The target is a quercetin dioxygenase-like cupin family protein from Planococcaceae.

Target sequence: MAVKNLQDLQTYDEEKMAKQIIFNEPKSKAIAFNFLPGQAMPQHGHPHKNAFVFVIEGEGICSLDHIDSAIQQGDAIHCNPQQKISIKNTGAASMTVYVVLSEE

Starting binder sequence: RTALAQLRQVANDLDVFTEEEDLDALYEQFFSHVRAAWAARGDQRVVRREARLALGFVQELRRKLRGDGREYAERAERLVREVIGQ

The two are predicted to dock like this:
Amino acid sequence: MAVKNLQDLQTYDEEKMAKQIIFNEPKSKAIAFNFLPGQAMPQHGHPHKNAFVFVIEGEGICSLDHIDSAIQQGDAIHCNPQQKISIKNTGAASMTVYVVLSEE
Amino acid sequence: RTALAQLRQVANDLDVFTEEEDLDALYEQFFSHVRAAWAARGDQRVVRREARLALGFVQELRRKLRGDGREYAERAERLVREVIGQ
Repeated sequence: MAVKNLQDLQTYDEEKMAKQIIFNEPKSKAIAFNFLPGQAMPQHGHPHKNAFVFVIEGEGICSLDHIDSAIQQGDAIHCNPQQKISIKNTGAASMTVYVVLSEE
Repeated sequence: RTALAQLRQVANDLDVFTEEEDLDALYEQFFSHVRAAWAARGDQRVVRREARLALGFVQELRRKLRGDGREYAERAERLVREVIGQ
């Protein structure tokens, strides 16, 4: 089905962030990340890809090339192919981000 | 900080680099053994057994990943070997 409800797909892992590939296409993919409080993804880049990140639920800190920004539900972030990004759930509730990777 | 604790952290971080379904499946096999080793951290026989089972999966991840992902996989492999040797 081409329509998926991300809240129906929110699963969590007590030991690490939970990653779920939502859509996988030849030149783009969509991935959901679900974080319990304190969980994070490490600083990383996406060579030759643009990453578009949408905060679906919760709040936290996004570090883009070592510059920190508070992020919350409704925020959109762009990481270009030369940048590196990390995201951490600094809130008391769960956090979900939706990431679309697009070949440049 | 123990080699096992370091391995657990690096293995957690490695997940972000497995963006393809086949790599993600391979990562989950690797991580299942790291998780089992951590759960058994009071029993060194079980910890070493699980680390040995993890080794082939992390070697395959290292061969398939590029860039930062490969660097994380290389570090994870070194830590797996360290845990085996303890």

Every structure and effect on binding described here is predicted by computer rather than measured.

## Mutant 1

Binder Asp15, in helix 1, forms salt bridges with target Lys16 and Lys19. What does Asp15Asn do?

Result: The calculation strongly favors it, and it is carried forward. Asn15 gives up the salt bridges but hydrogen-bonds to target Lys19 and the backbone of Met17. An amide can donate a hydrogen bond where a carboxylate cannot, which probably explains the gain.

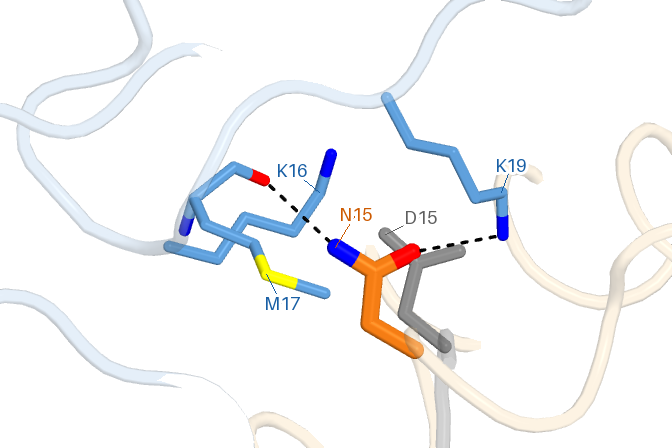
Asp15Asn beside target Lys16, Met17 and Lys19, with the old side chain gray, the new one orange and target residues blue. Throughout, dashed lines are the polar contacts of just the one model drawn; the text counts only contacts that most of the models share.

## Mutant 2

Binder Asn15 bonds to target Met17 and Lys19, while Glu28, in helix 2, pairs with target Lys16. How do Asn15Asp and Glu28Gln fare together?

Result: The pair is disfavored relative to the best design so far. Asp15 regains its salt bridges but loses the bond to target Met17, and Gln28 makes no lasting contact. The reversion likely contributes, while the effect of Glu28Gln is not isolated.

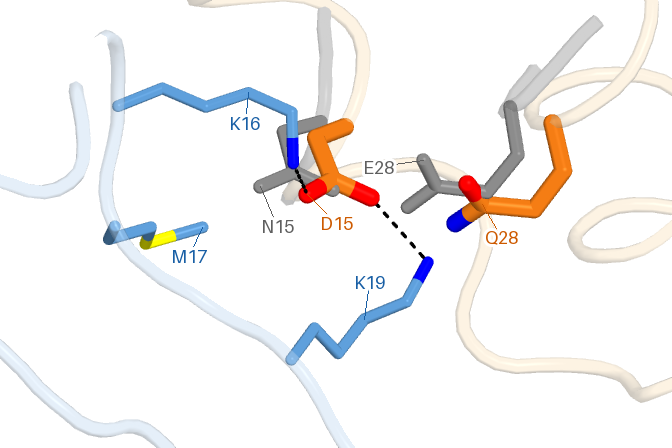
Asn15Asp and Glu28Gln, with target Lys16, Met17 and Lys19.

## Mutant 3

Binder Phe31, in helix 2, rests against target Glu15 and Lys16. What follows from Phe31Tyr?

Result: The calculation is indifferent, and Phe31 stays. Tyrosine still touches target Lys16, and its hydroxyl apparently finds no useful partner.

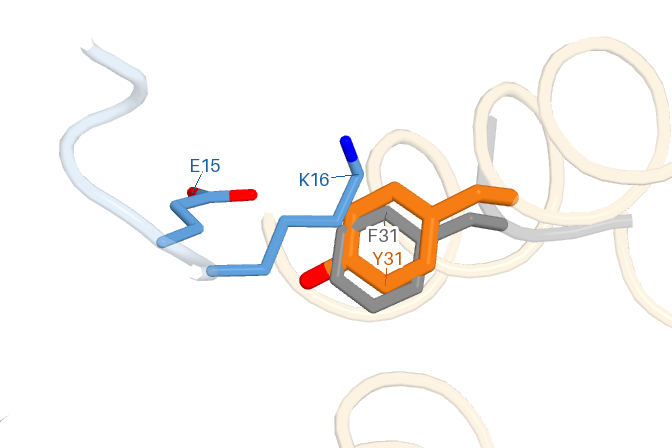
Phe31Tyr beside target Glu15 and Lys16.

## Mutant 4

Binder Val16, in helix 1, nestles among target Met17, Phe33, Met41, Pro42 and His44. How does Val16Tyr fare?

Result: It is strongly disfavored. Tyrosine keeps those neighbors and adds hydrogen bonds to target His44 and His46, but binder Asn15, Glu19 and Glu21 each lose a contact. The ring may be too large for this mostly nonpolar pocket, displacing nearby binder residues.

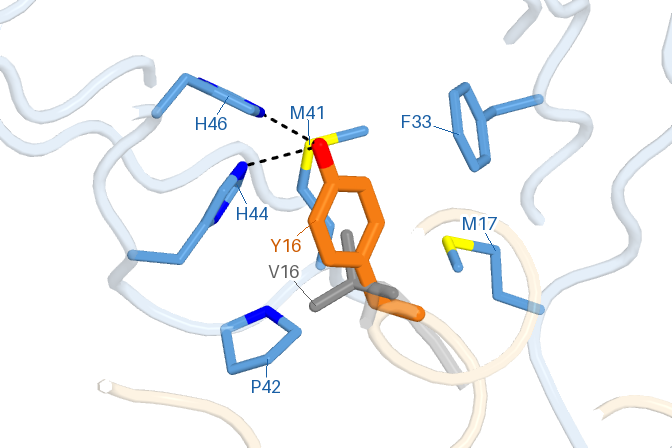
Val16Tyr among target Met17, Phe33, Met41, Pro42, His44 and His46.

## Mutant 5

Binder Asn15 hydrogen-bonds to the backbone of target Met17. What happens with Asn15Glu?

Result: The calculation strongly disfavors it. Glutamate gains a salt bridge to target Lys16 but cannot donate the bond to Met17, which seems to matter more than charge pairing.

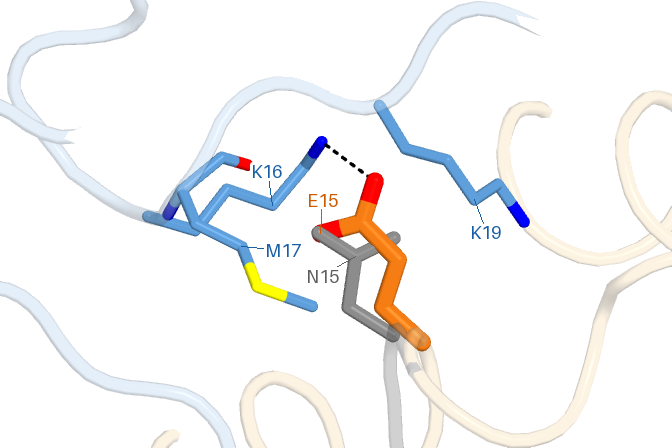
Asn15Glu with target Lys16, Met17 and Lys19.

## Mutant 6

Binder Thr18, in the loop after helix 1, hydrogen-bonds to target Lys19 through both backbone and side chain. What is the effect of Thr18Gln?

Result: This mutant is strongly disfavored. Only the backbone bond survives, and binder Val16, Glu21 and Asp24 each lose some packing. Threonine's short reach probably places its hydroxyl where the longer glutamine cannot substitute.

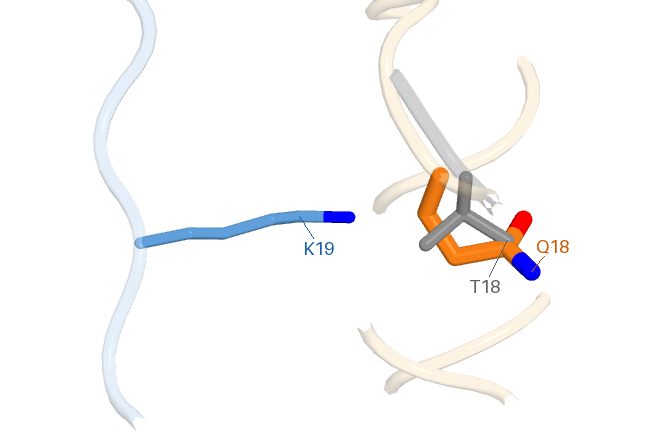
Thr18Gln beside target Lys19.

## Mutant 7

The side chain of binder Asn15 makes polar contacts with target Met17 and Lys19. How does Asn15Phe compare?

Result: It is strongly disfavored by the calculation. The ring lies against target Lys16, Met17 and Lys19, but this packing apparently cannot replace the amide's hydrogen bonds.

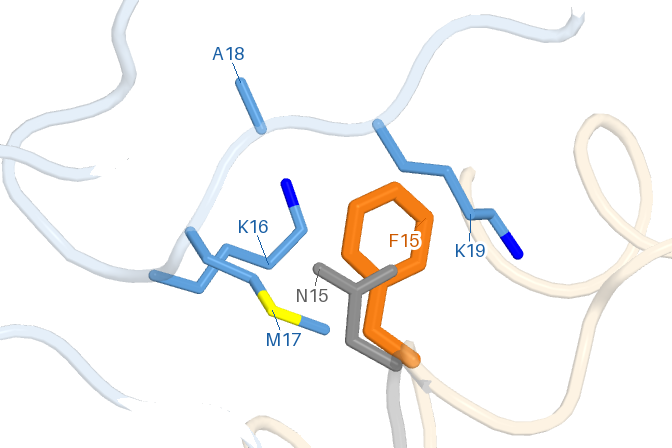
Asn15Phe with target Lys16, Met17, Ala18 and Lys19.

## Mutant 8

Binder loop residue Glu19 touches target Ile31 and hydrogen-bonds to His46 and, through its own backbone, Lys29. What does Glu19Leu do?

Result: The calculation favors it, making this the best design so far. Leucine packs against target Lys19 and Ile31, and binder Glu20 gains a hydrogen bond to target Asn24. A nonpolar side chain likely suits this strand surface better than a charge.

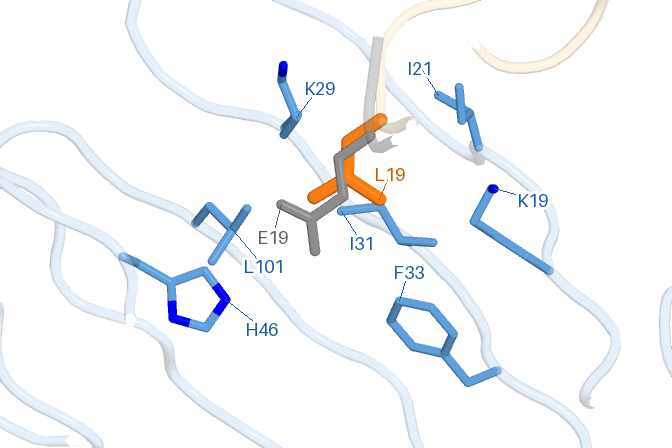
Glu19Leu amid target residues including Lys19, Lys29, Ile31 and His46.

## Mutant 9

Binder Ala39, in helix 2, has no consistent contact with the target. How does Ala39Arg fare?

Result: There is little change, and Ala39 stays. Arginine forms a salt bridge with target Glu15, perhaps too exposed to water to add much.

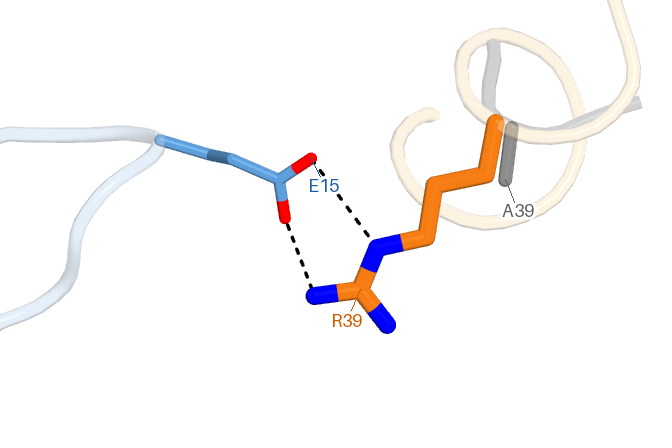
Ala39Arg beside target Glu15.

## Mutant 10

Binder Asn12, in helix 1, touches target Lys16 and hydrogen-bonds to the backbone of target Glu15. What comes of Asn12Phe?

Result: The substitution is disfavored. Phenylalanine touches both residues without the hydrogen bond, and its bulky ring may fit this polar loop too poorly to compensate.

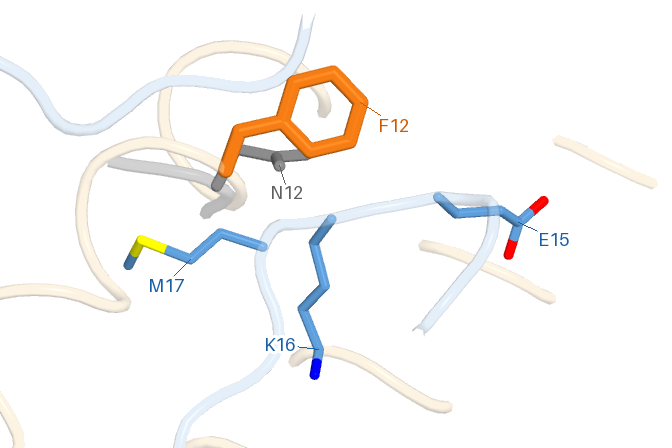
Asn12Phe with target Glu15, Lys16 and Met17.

## Mutant 11

Binder Asp24, in helix 2, forms a salt bridge with target Lys19. What happens with Asp24Trp?

Result: The calculation has no clear preference, so Asp24 remains. Tryptophan spreads over target Lys19, Gln20 and Ile21, and the added packing may roughly offset the lost salt bridge.

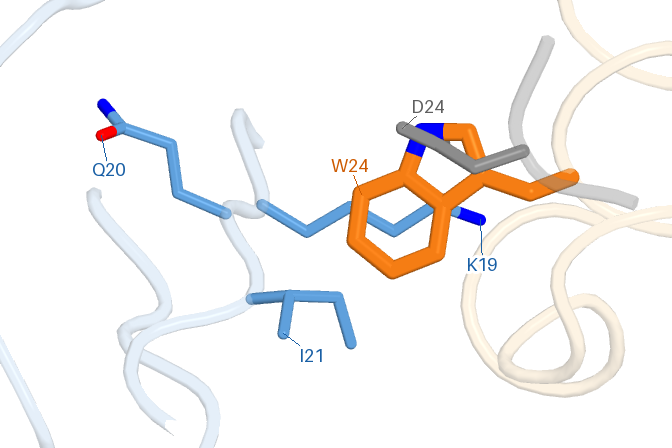
Asp24Trp beside target Lys19, Gln20 and Ile21.

## Mutant 12

Binder Phe31 leans on target Glu15 and Lys16, while Tyr72, in helix 4, only grazes target Pro42 and Gln43. How do Phe31Arg and Tyr72Glu fare together?

Result: They are strongly disfavored. Arg31 forms salt bridges with target Asp13 and Glu15 but lies near the positive Lys16, and binder Arg35 loses its bridge to target Asp13. Binder Glu72 makes no stable contact. Crowded positive charge or removal of the tyrosine could be responsible, as neither substitution is tested alone.

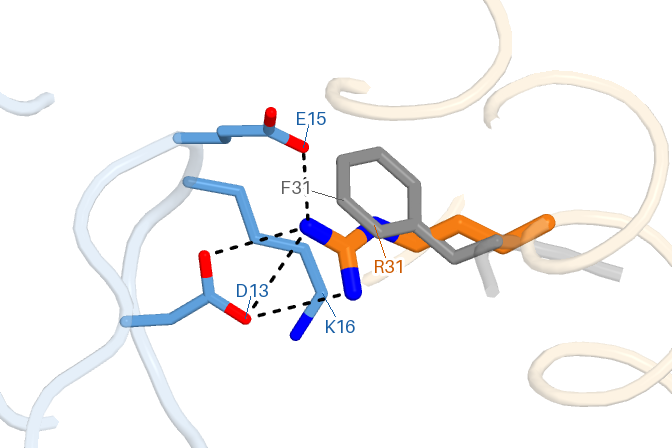
Phe31Arg with target Asp13, Glu15 and Lys16.

## Mutant 13

Binder Asn12 bonds to the backbone of target Glu15, while Asp68, in helix 4, scarcely reaches target Lys84. What do Asn12Ile and Asp68Glu do together?

Result: The pair is favored by the calculation, and both are carried forward. Ile12 loses the hydrogen bond but still touches target Lys16. Glu68 packs against target His44, hydrogen-bonds to the Gly45 backbone and forms a salt bridge with Lys84. Glutamate's extra reach plausibly helps, though the credit cannot be divided.

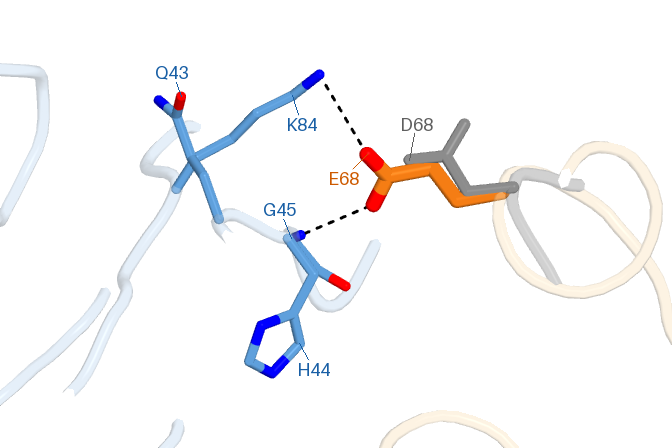
Asp68Glu with target Gln43, His44, Gly45 and Lys84.

## Mutant 14

The ring of binder Phe31 contacts target Glu15 and Lys16. How does Phe31Glu compare?

Result: It comes out about even, and Phe31 is kept. Glutamate sits near the like-charged target Asp13, and binder Arg35 loses its bridge to target Glu15. Packing against target Lys16 persists, but the contacts do not fully explain the tolerance.

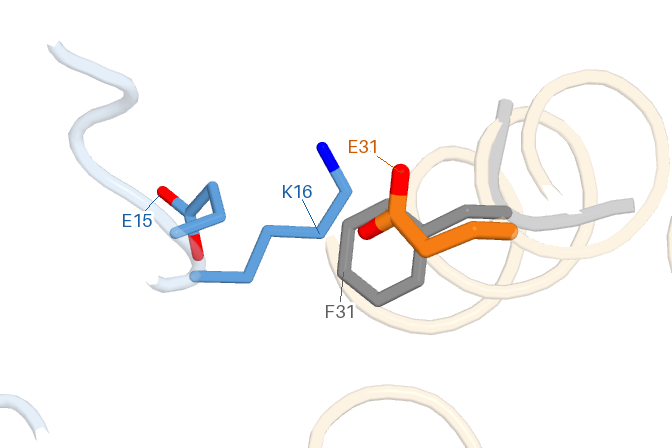
Phe31Glu beside target Glu15 and Lys16.

## Mutant 15

Binder Asn15 holds target Met17 and Lys19 through hydrogen bonds. What is the effect of Asn15Met?

Result: The calculation disfavors it. Methionine lies along target Lys16, Met17, Ala18 and Lys19 without those bonds, again suggesting that this position needs the amide.

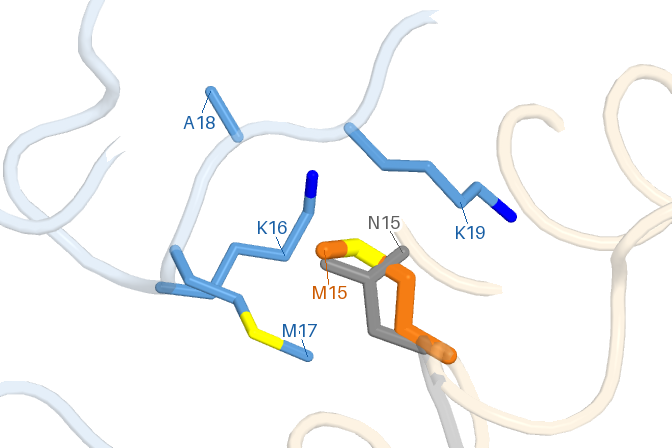
Asn15Met with target Lys16, Met17, Ala18 and Lys19.

## Mutant 16

Binder loop residue Glu20 hydrogen-bonds to target Asn24 and forms a salt bridge with target Lys29. What does Glu20Asp do?

Result: It is essentially neutral, and Glu20 stays. Aspartate keeps the salt bridge, and binder Glu21 takes over the bond to target Asn24, possibly making up for the shorter side chain.

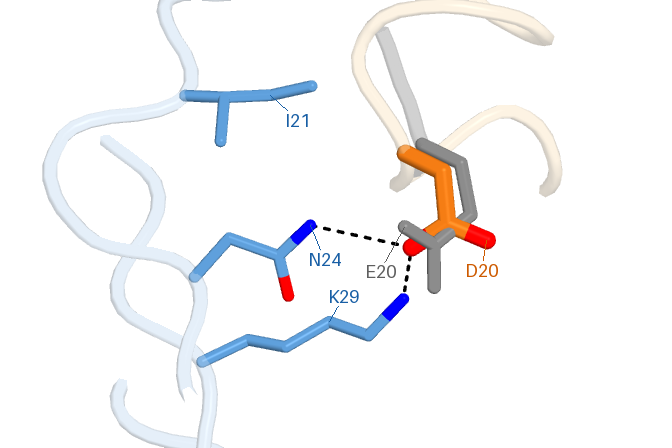
Glu20Asp with target Ile21, Asn24 and Lys29.

## What the target wants

The best design overall is mutant 13, which carries Asn12Ile, Asp15Asn, Glu19Leu and Asp68Glu. The calculation strongly favors it over the start, and its interface is predicted with confidence.

Final binder sequence: RTALAQLRQVAIDLNVFTLEEDLDALYEQFFSHVRAAWAARGDQRVVRREARLALGFVQELRRKLRGEGREYAERAERLVREVIGQ

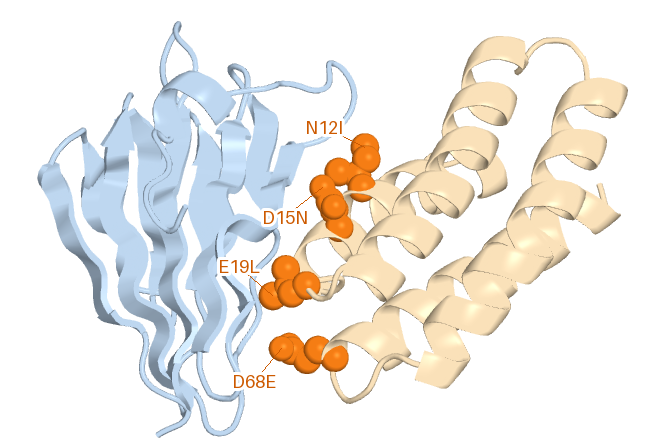
The final complex, with the target pale blue, the binder pale orange and side chains that differ from the start as orange spheres.

The predictions favor a binder anchored by Asn15 and Thr18, short polar residues that together hydrogen-bond to target Met17 and Lys19, with a compact, nonpolar Val16 in the adjoining pocket. They also favor leucine at binder position 19, against target Ile31, and the combination of Ile12 with a Glu68 long enough to reach target His44, Gly45 and Lys84. Binder positions 20, 24, 31 and 39 tolerate the single substitutions tried, without clear gain.

The predictions argue against acidic or large nonpolar residues at binder position 15, tyrosine at 16, glutamine at 18, phenylalanine at 12, and Arg31 combined with Glu72. On this surface, extra salt bridges or packing do not by themselves improve predicted binding, and side-chain size and well-placed hydrogen bonds appear to count for more.